Side-chain substitutions in a nanobody directed at a bacterial esterase

The surface covered by the nanobody lay on a lysophospholipase L1-like esterase from Eubacteriales, where loops and adjoining helices presented acidic side chains among aromatic and aliphatic ones. All structures and binding effects described here were computed, and none was measured.

Target sequence: MKIVAMGDSLTEGYPYTRKESWVTYLEQELGCEMLNKGINGNLTRDMARRFKRDVLAFNPTHATILGGTNDAYAGYPLESVSSNLLEMVTMCQERGIIPILGMPIPILVPEEEALLSQYRNWVNDFAQSNGLIKLDFYTPFQKRVEADGGLGLYADEVHPNITGYQFMGEIASQELKAFLK

Starting nanobody, numbered sequentially like the target: QVQLVESGGGSVQAGGSLRLSCAASGQTGSIYRMGWFRQAPGKEREGVAALYWDDGKTYYADSVKGRFTVSLDNAKNTVYLQMNSLKPEDTALYYCAASLKREDKKEKPPYAQYWGQGTQVTVSA

Predicted structure:
């Protein structure tokens, strides 16, 4: 089993290195090869444009797709983001790669979070309607944000701290272990 | 642009009190949230307290609830951290941070956060 993690800074592990990313935690927990293809600052269109090179070329069994945070900050409409996500899912399905759709953690900036929430709602509905695997980072993080304003899990208004990346890894491990029996 | 200057750090005995200040200058009208963070030697930086500028809502880390209070003086653009019942475990370099609203949503990277230089707090047994 080989998993490629496609994403932005939240996959790359910013503001730290890839060693601190949830991807490294998950690789250790699953004992399978994982490739971290997160790139800081990527929009969903950037992810889609490099998907062949960074995902398909490695012929993985699964690919996680976690994006939209930068799109929300830039103010892109839902139809732009959803089109890019659909393109990546389609590329996975044409190659027999199992796509896993990530629902991003909250942004602590209300205007950007409102738009990101629209993207998450689309991801949730699309995955459910098509029988696709969801990786829901949002729900557990939002519970913590409501309790402590993000102080325990965030390094800034957008990015997890080390504890936050470990928590993302725990969420992903729990959900994927159940899937992989 | 925003500049943040912390002050009020120092040494105290356990059980003592200190008040930290974080004065904001520059384009302060865009601030929506300010927070206090701390970092002890050999540990990762952790959030201590946060305050939302618009509604005044405050948050605290579990380790400081009931002992620390964050407040805002709008006239001075200054956030305070009142630290009571200090413990040796509170020894750290304390940072102030401000999160700003953005007007241009098409730029990368999409976030703006400013940090102060830090002020040392040392609590002796």
């Amino acid at each position: 089993m080989k998993i490629v993690a496609m994403g932005d800074s939240l996959t790359e592990g910013y503001p730290y290195t890839r060693k601190e990313s949830w991807v490294t935690y998950l690789e250790q927990e699953l004992g399978c090869e994982m490739l971290n293809k997160g790139i800081n600052g990527n929009l969903t269109r950037d992810m889609a444009r490099r998907f062949k090179r960074d995902v398909l070329a490695f012929n993985p069994t699964h690919a996680t797709i976690l994006g939209g945070t930068n799109d929300a900050y830039a103010g892109y409409p839902l139809e732009s983001v959803s089109s890019n996500l659909l393109e990546m899912v389609t590329m996975c399905q044409e190659r027999g790669i199992i796509p896993i759709l990530g629902m991003p953690i909250p942004i602590l900036v209300p205007e950007e979070e409102a738009l990101l929430s629209q993207y998450r709602n689309w991801v949730n509905d699309f995955a459910q309607s098509n029988g696709l695997i969801k990786l829901d980072f949002y729900t557990p993080f939002q519970k913590r944000v409501e309790a402590d304003g993000g102080l325990g899990l965030y390094a800034d208004e957008v990015h997890p701290n080390i504890t936050g990346y470990q928590f993302m890894g725990e969420i992903a491990s729990q959900e994927l272990k159940a899937f992989l029996k | 642009q925003v500049q943040l200057v912390e002050s009020g750090g120092g040494s105290v005995q356990a059980g003592g009190s200190l008040r930290l200040s974080c004065a904001a200058s520059g384009q302060t009208g865009s601030i929506y949230r300010m927070g206090w963070f701390r970092q002890a030697p050999g540990k990762e930086r952790e959030g201590v307290a946060a305050l939302y500028w618009d509604d005044g809502k405050t948050y605290y880390a579990d380790s400081v609830k009931g002992r620390f209070t964050v407040s805002l003086d709008n006239a001075k653009n200054t956030v305070y951290l009142q630290m009571n019942s200090l413990k040796p475990e509170d020894t750290a370099l304390y940072y102030c941070a401000a999160s700003l609203k953005r007007e241009d949503k098409k730029e990368k990277p999409p976030y703006a956060q400013y940090w102060g230089q830090g002020t040392q707090v040392t609590v002796s047994a």

Initially, the binder's CDR3 lay across target Tyr73 and the loop from Asp156 to His159. CDR1 reached target Val109, Gly149 and Glu157, CDR2 covered Asp148, Gly149 and Leu151, and framework Glu44 met Ile162. Each design altered the binder and was compared with the template, the best design up to that point.

The first design, Lys106Thr, replaced a CDR3 lysine that only grazed target Tyr73 and Ala74. The substitution was predicted to be harmless, and the template stayed. Threonine made no lasting contact, suggesting that the lysine had contributed little.

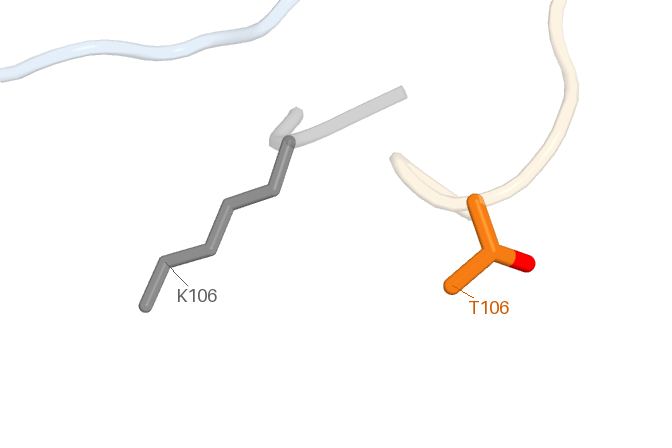
Lys106Thr in superposed models, with the old side chain gray and the new orange; target residues, blue elsewhere, were too distant to draw. Only one of the repeated predictions is pictured each time, with dashes for its possible hydrogen bonds; the text counts only contacts that most of the models share.

Ser99Asn changed a CDR3 serine that hydrogen-bonded to target Glu157. By the model, this design was less likely to bind, and it was dropped. It could not be placed reliably, but the bulkier amide may have fitted poorly where a short hydroxyl had reached the carboxylate.

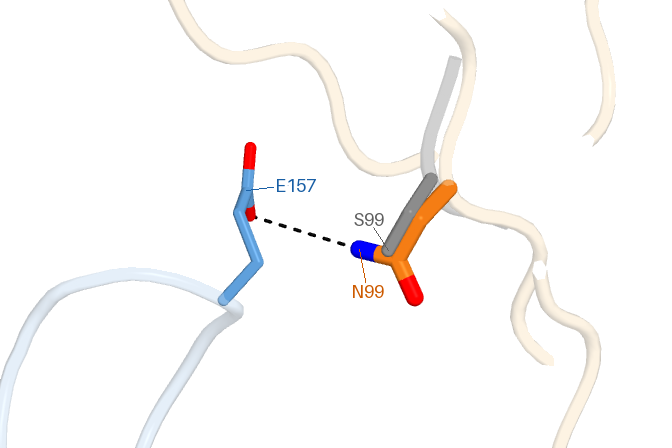
Ser99Asn beside target Glu157.

Ala112Arg lengthened a CDR3 residue that had only brushed target Glu157. It was predicted to stabilize the complex and became the template. Arginine lay against and hydrogen-bonded to target Tyr73, while its backbone bonded to Glu157. Binder Pro109 also met Tyr73, although binder Tyr32 lost its bond to Glu157. A long, positive hydrogen-bond donor plausibly suited this aromatic and acidic patch.

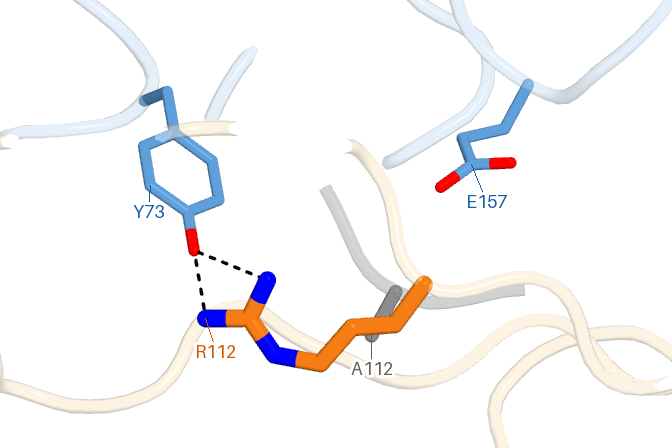
Ala112Arg with target Tyr73 and Glu157.

Ser99Thr added a methyl group to the serine, now only lightly touching target Glu157. The computed effect was neutral, leaving the template unchanged. Threonine contacted and hydrogen-bonded to Glu157, but binder Arg112 no longer rested on target Tyr73, so gain and loss may have cancelled.

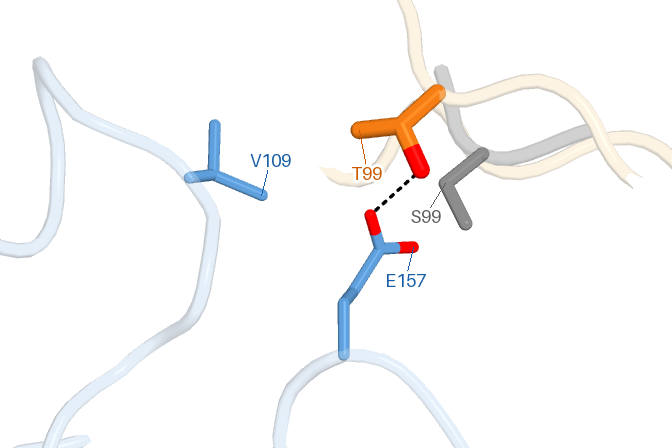
Ser99Thr with target Val109 and Glu157.

Arg102Lys and Lys106Gly were introduced together in CDR3, where the arginine lay against target Tyr73 and Glu112 and the lysine skimmed Ala74. The pair was computed to be favorable and was carried forward. Lys102 hydrogen-bonded to the target's Tyr73 backbone and stayed against Glu112, Gly106 remained marginal, and binder Tyr32 regained its bond to Glu157. The new bonds may have helped, but neither substitution could be credited alone.

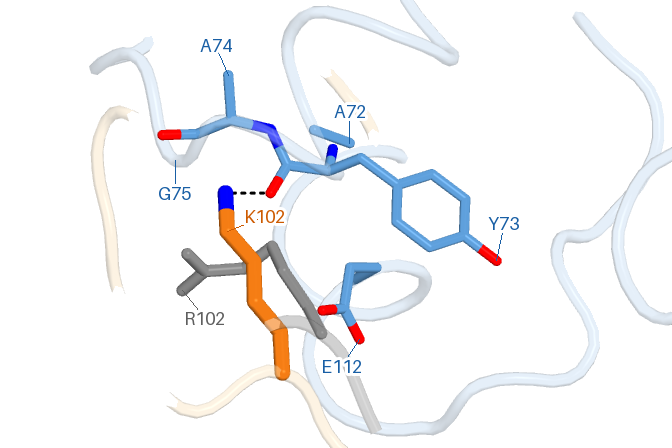
Arg102Lys with target Tyr73, Ala74 and Glu112.

Arg112Phe exchanged the binder arginine, by then in a salt bridge with target Glu112, for an aromatic ring. This was predicted to destabilize the complex severely and was rejected. No dependable binding arrangement emerged; presumably a rigid, uncharged ring could not replace arginine's polar interactions.

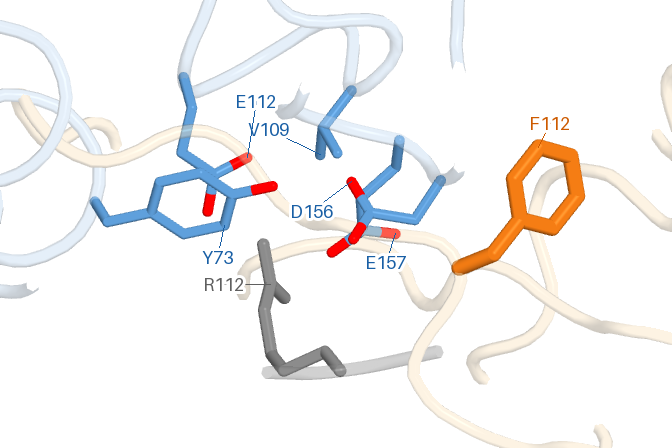
Arg112Phe superposed on the template complex, with target Tyr73, Glu112 and Glu157.

In CDR1, Arg33His shortened a side chain that hydrogen-bonded to the backbone of target Gly149. The design was far less likely to bind, by the model, so arginine stayed. Its position on the target was uncertain, but histidine probably lacked the reach to serve that backbone carbonyl.

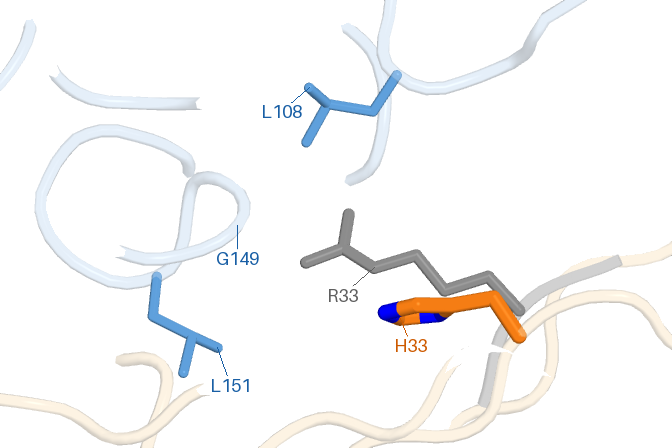
Arg33His with target Leu108, Gly149 and Leu151.

Tyr59Phe removed the hydroxyl from a CDR2 ring resting on target Ala147, Asp148 and Gly149. The substitution was predicted to be harmless but was not adopted. Phenylalanine covered the same residues, implying that the hydroxyl was dispensable. Elsewhere, binder Glu107 formed a salt bridge with target Arg45.

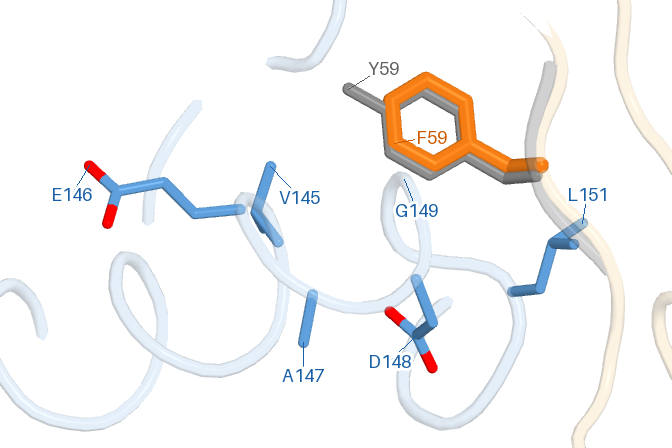
Tyr59Phe with target Ala147, Asp148 and Gly149.

Lys102Met and Tyr111Met altered two CDR3 residues: the lysine bonded to the target's Tyr73 backbone and touched Glu112, whereas the tyrosine had no persistent contact in this template. The combination was computed to be unfavorable and was discarded. Met102 lay against target Tyr73 and Ala74 without the bond, and Met111 found no steady partner. Binder Glu44 lost a bond to target Tyr16, and binder Tyr59 left Ala147. Losing the lysine's amine was a plausible cause, though not an isolated one.

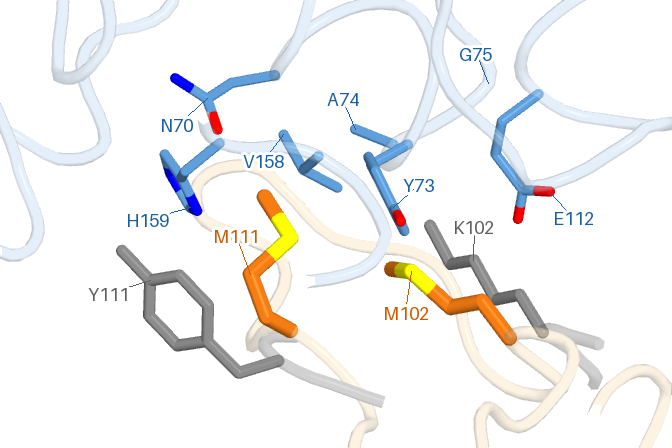
Lys102Met and Tyr111Met with target Tyr73, Glu112, Val158 and His159.

Tyr32Leu replaced a CDR1 ring that contacted target Val109 and Pro110 and hydrogen-bonded to Glu157 and the Leu108 backbone. It was predicted to be helpful, giving a new template. Leucine kept only the Val109 contact, but binder Arg33 now touched target Leu108 and binder Tyr52 bonded to that residue's backbone. The smaller side chain may have let its neighbors settle closer.

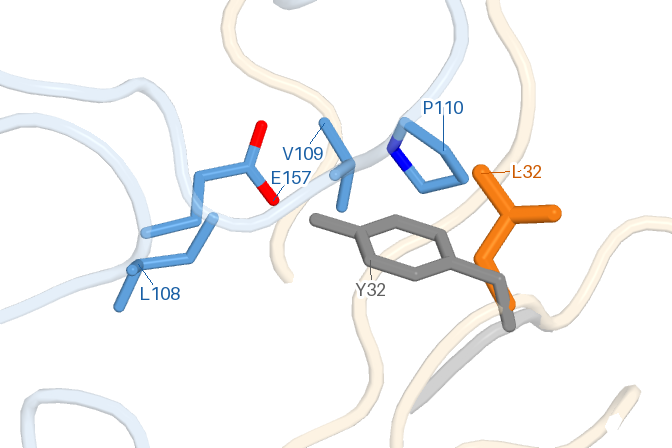
Tyr32Leu with target Leu108, Val109, Pro110 and Glu157.

Gln113Phe changed a CDR3 glutamine that lay along target Asp156 and Glu157 and hydrogen-bonded to the latter's backbone. The model predicted strong destabilization, and glutamine was retained. Phenylalanine touched both residues but could not make the bond, and binder Glu44 lost its bond to target Tyr16. A nonpolar ring seemed ill suited to this acidic loop.

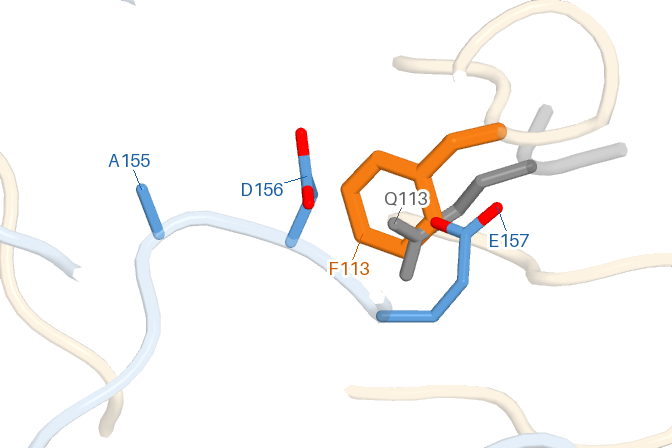
Gln113Phe with target Ala155, Asp156 and Glu157.

Glu107Phe and Pro110Leu were combined in CDR3. The glutamate had paired with target Arg45 and touched Tyr76, while the proline just reached Tyr73. Together they were predicted to be harmful and were set aside. Phe107 met target Ala74 instead, and Leu110 only brushed Asn70 and Tyr73. The lost salt bridge may have mattered, although the two effects could not be separated.

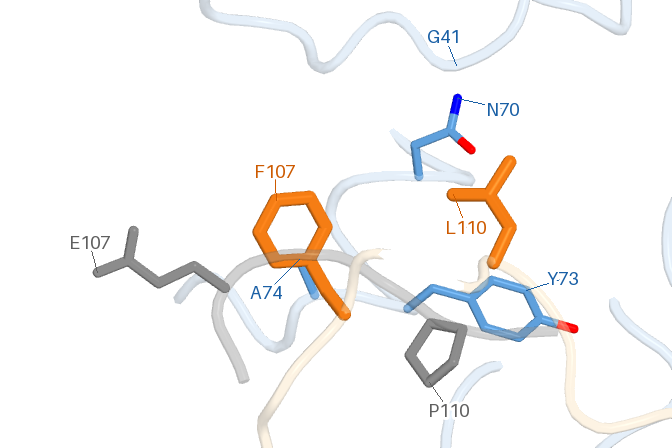
Glu107Phe and Pro110Leu in superposed models, with target Asn70, Tyr73 and Ala74.

Lys102Tyr accompanied Pro110Val in another design. The lysine had bonded to the target's Tyr73 backbone and contacted Tyr73 and Ala74; the proline grazed Tyr73. This pair was computed to be highly unfavorable and was not kept. With no trustworthy placement, the cause remained open, though losing the lysine's amine was again a candidate.

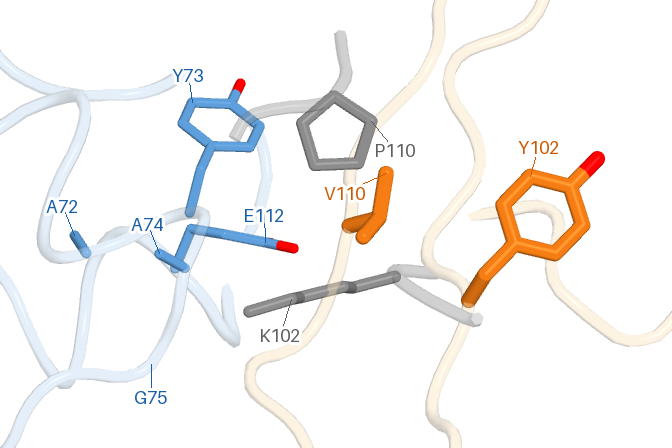
Lys102Tyr and Pro110Val superposed on the template complex, with target Tyr73, Ala74 and Glu112.

Tyr52Phe removed the hydroxyl from a CDR2 tyrosine that hydrogen-bonded to the backbone of target Leu108. Binding became much less likely, by the model, and the template stood. The design could not be positioned with confidence, but since only the hydroxyl differed, its bond was probably an important anchor.

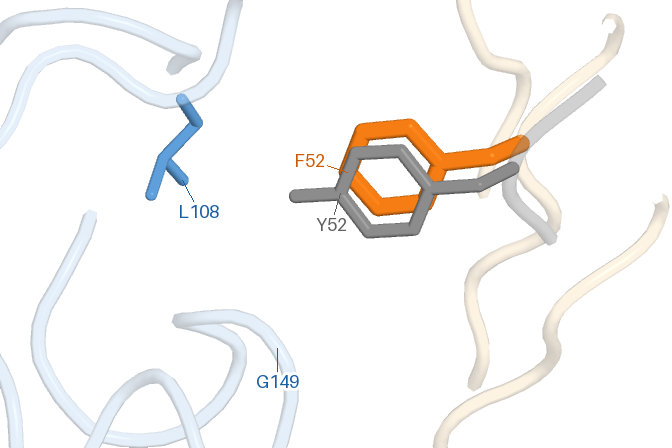
Tyr52Phe with target Leu108 and Gly149.

Leu32Ala trimmed the CDR1 leucine resting on target Val109. It was predicted to stabilize the complex substantially and entered the template. Alanine still reached Val109, and the backbone of binder Lys102 gained a bond to target Glu111, while binder Glu44 lost one to the Ile162 backbone. These shifts hardly explained so large a gain, but the progression from tyrosine through leucine to alanine suggested relief of crowding.

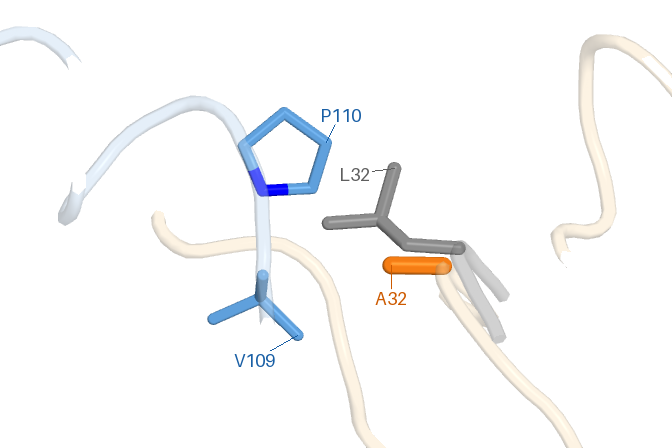
Leu32Ala with target Val109 and Pro110.

Ser99Gln extended the CDR3 serine, which both touched and hydrogen-bonded to target Glu157. The computed effect was strongly unfavorable, so serine remained. Glutamine kept the contact without the bond, and binder Lys102 lost its backbone bond to target Glu111. Taken with asparagine and threonine, this suggested a site best filled by a short, hydroxyl-bearing residue.

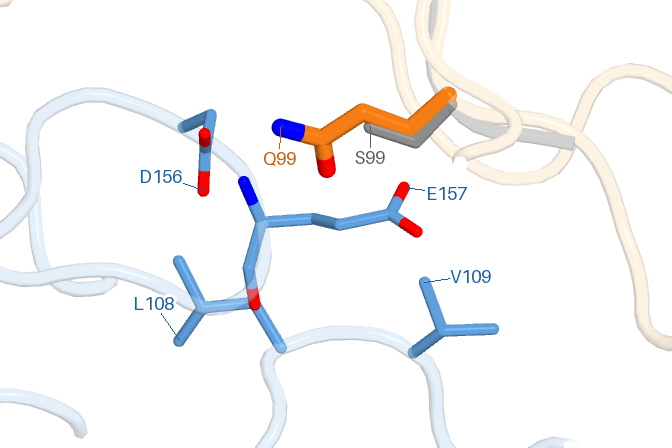
Ser99Gln with target Val109, Asp156 and Glu157.

Pro110Ala replaced the CDR3 proline that skirted target Asn70 and Tyr73. No appreciable change was predicted, and the template was kept. Alanine still grazed Tyr73, and binder Glu44 recovered its bond to the target's Ile162 backbone. The proline ring therefore appeared inessential.

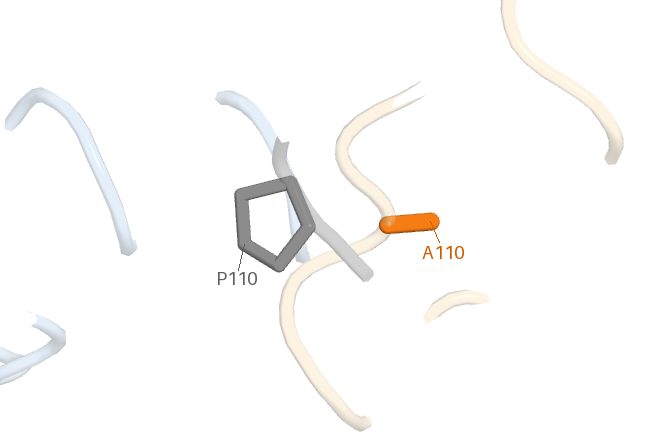
Pro110Ala in superposed models, with no target residue near enough to draw.

The best design overall carried Tyr32Ala, Arg102Lys, Lys106Gly and Ala112Arg. By the model, it was far more likely to bind than the starting nanobody, and its interface was predicted with confidence.

Final sequence: QVQLVESGGGSVQAGGSLRLSCAASGQTGSIARMGWFRQAPGKEREGVAALYWDDGKTYYADSVKGRFTVSLDNAKNTVYLQMNSLKPEDTALYYCAASLKKEDKGEKPPYRQYWGQGTQVTVSA

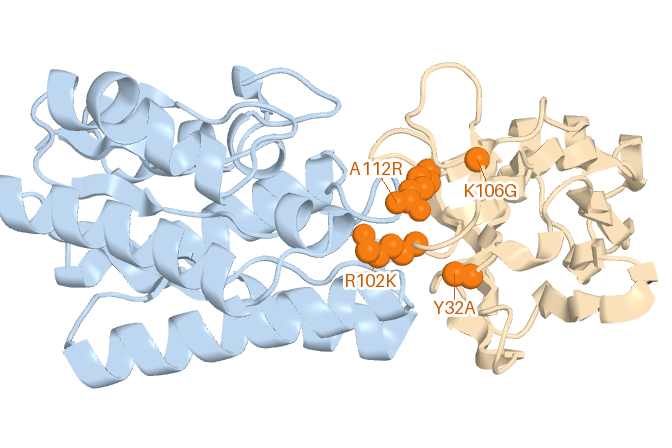
The final complex, with the target pale blue, the binder pale orange and the substituted side chains as orange spheres.

For this target, the predictions favored well-placed hydrogen bonds, many to exposed backbone: binder Arg33 to Gly149, Tyr52 to Leu108, Gln113 to Glu157, and a short hydroxyl at position 99 to the Glu157 side chain. They favored a small residue at binder position 32 against target Val109, and arginine at 112, although it held no steady contact in the final model. Lysine at 102, near target Tyr73 and Glu112, was supported only by paired substitutions. Either aromatic ring tested served at binder position 59, while 106 and 110 tolerated threonine and alanine, respectively. The predictions argued against bulk at 32, amides at 99, histidine at 33, and phenylalanine in place of the polar side chains at 52, 112 and 113.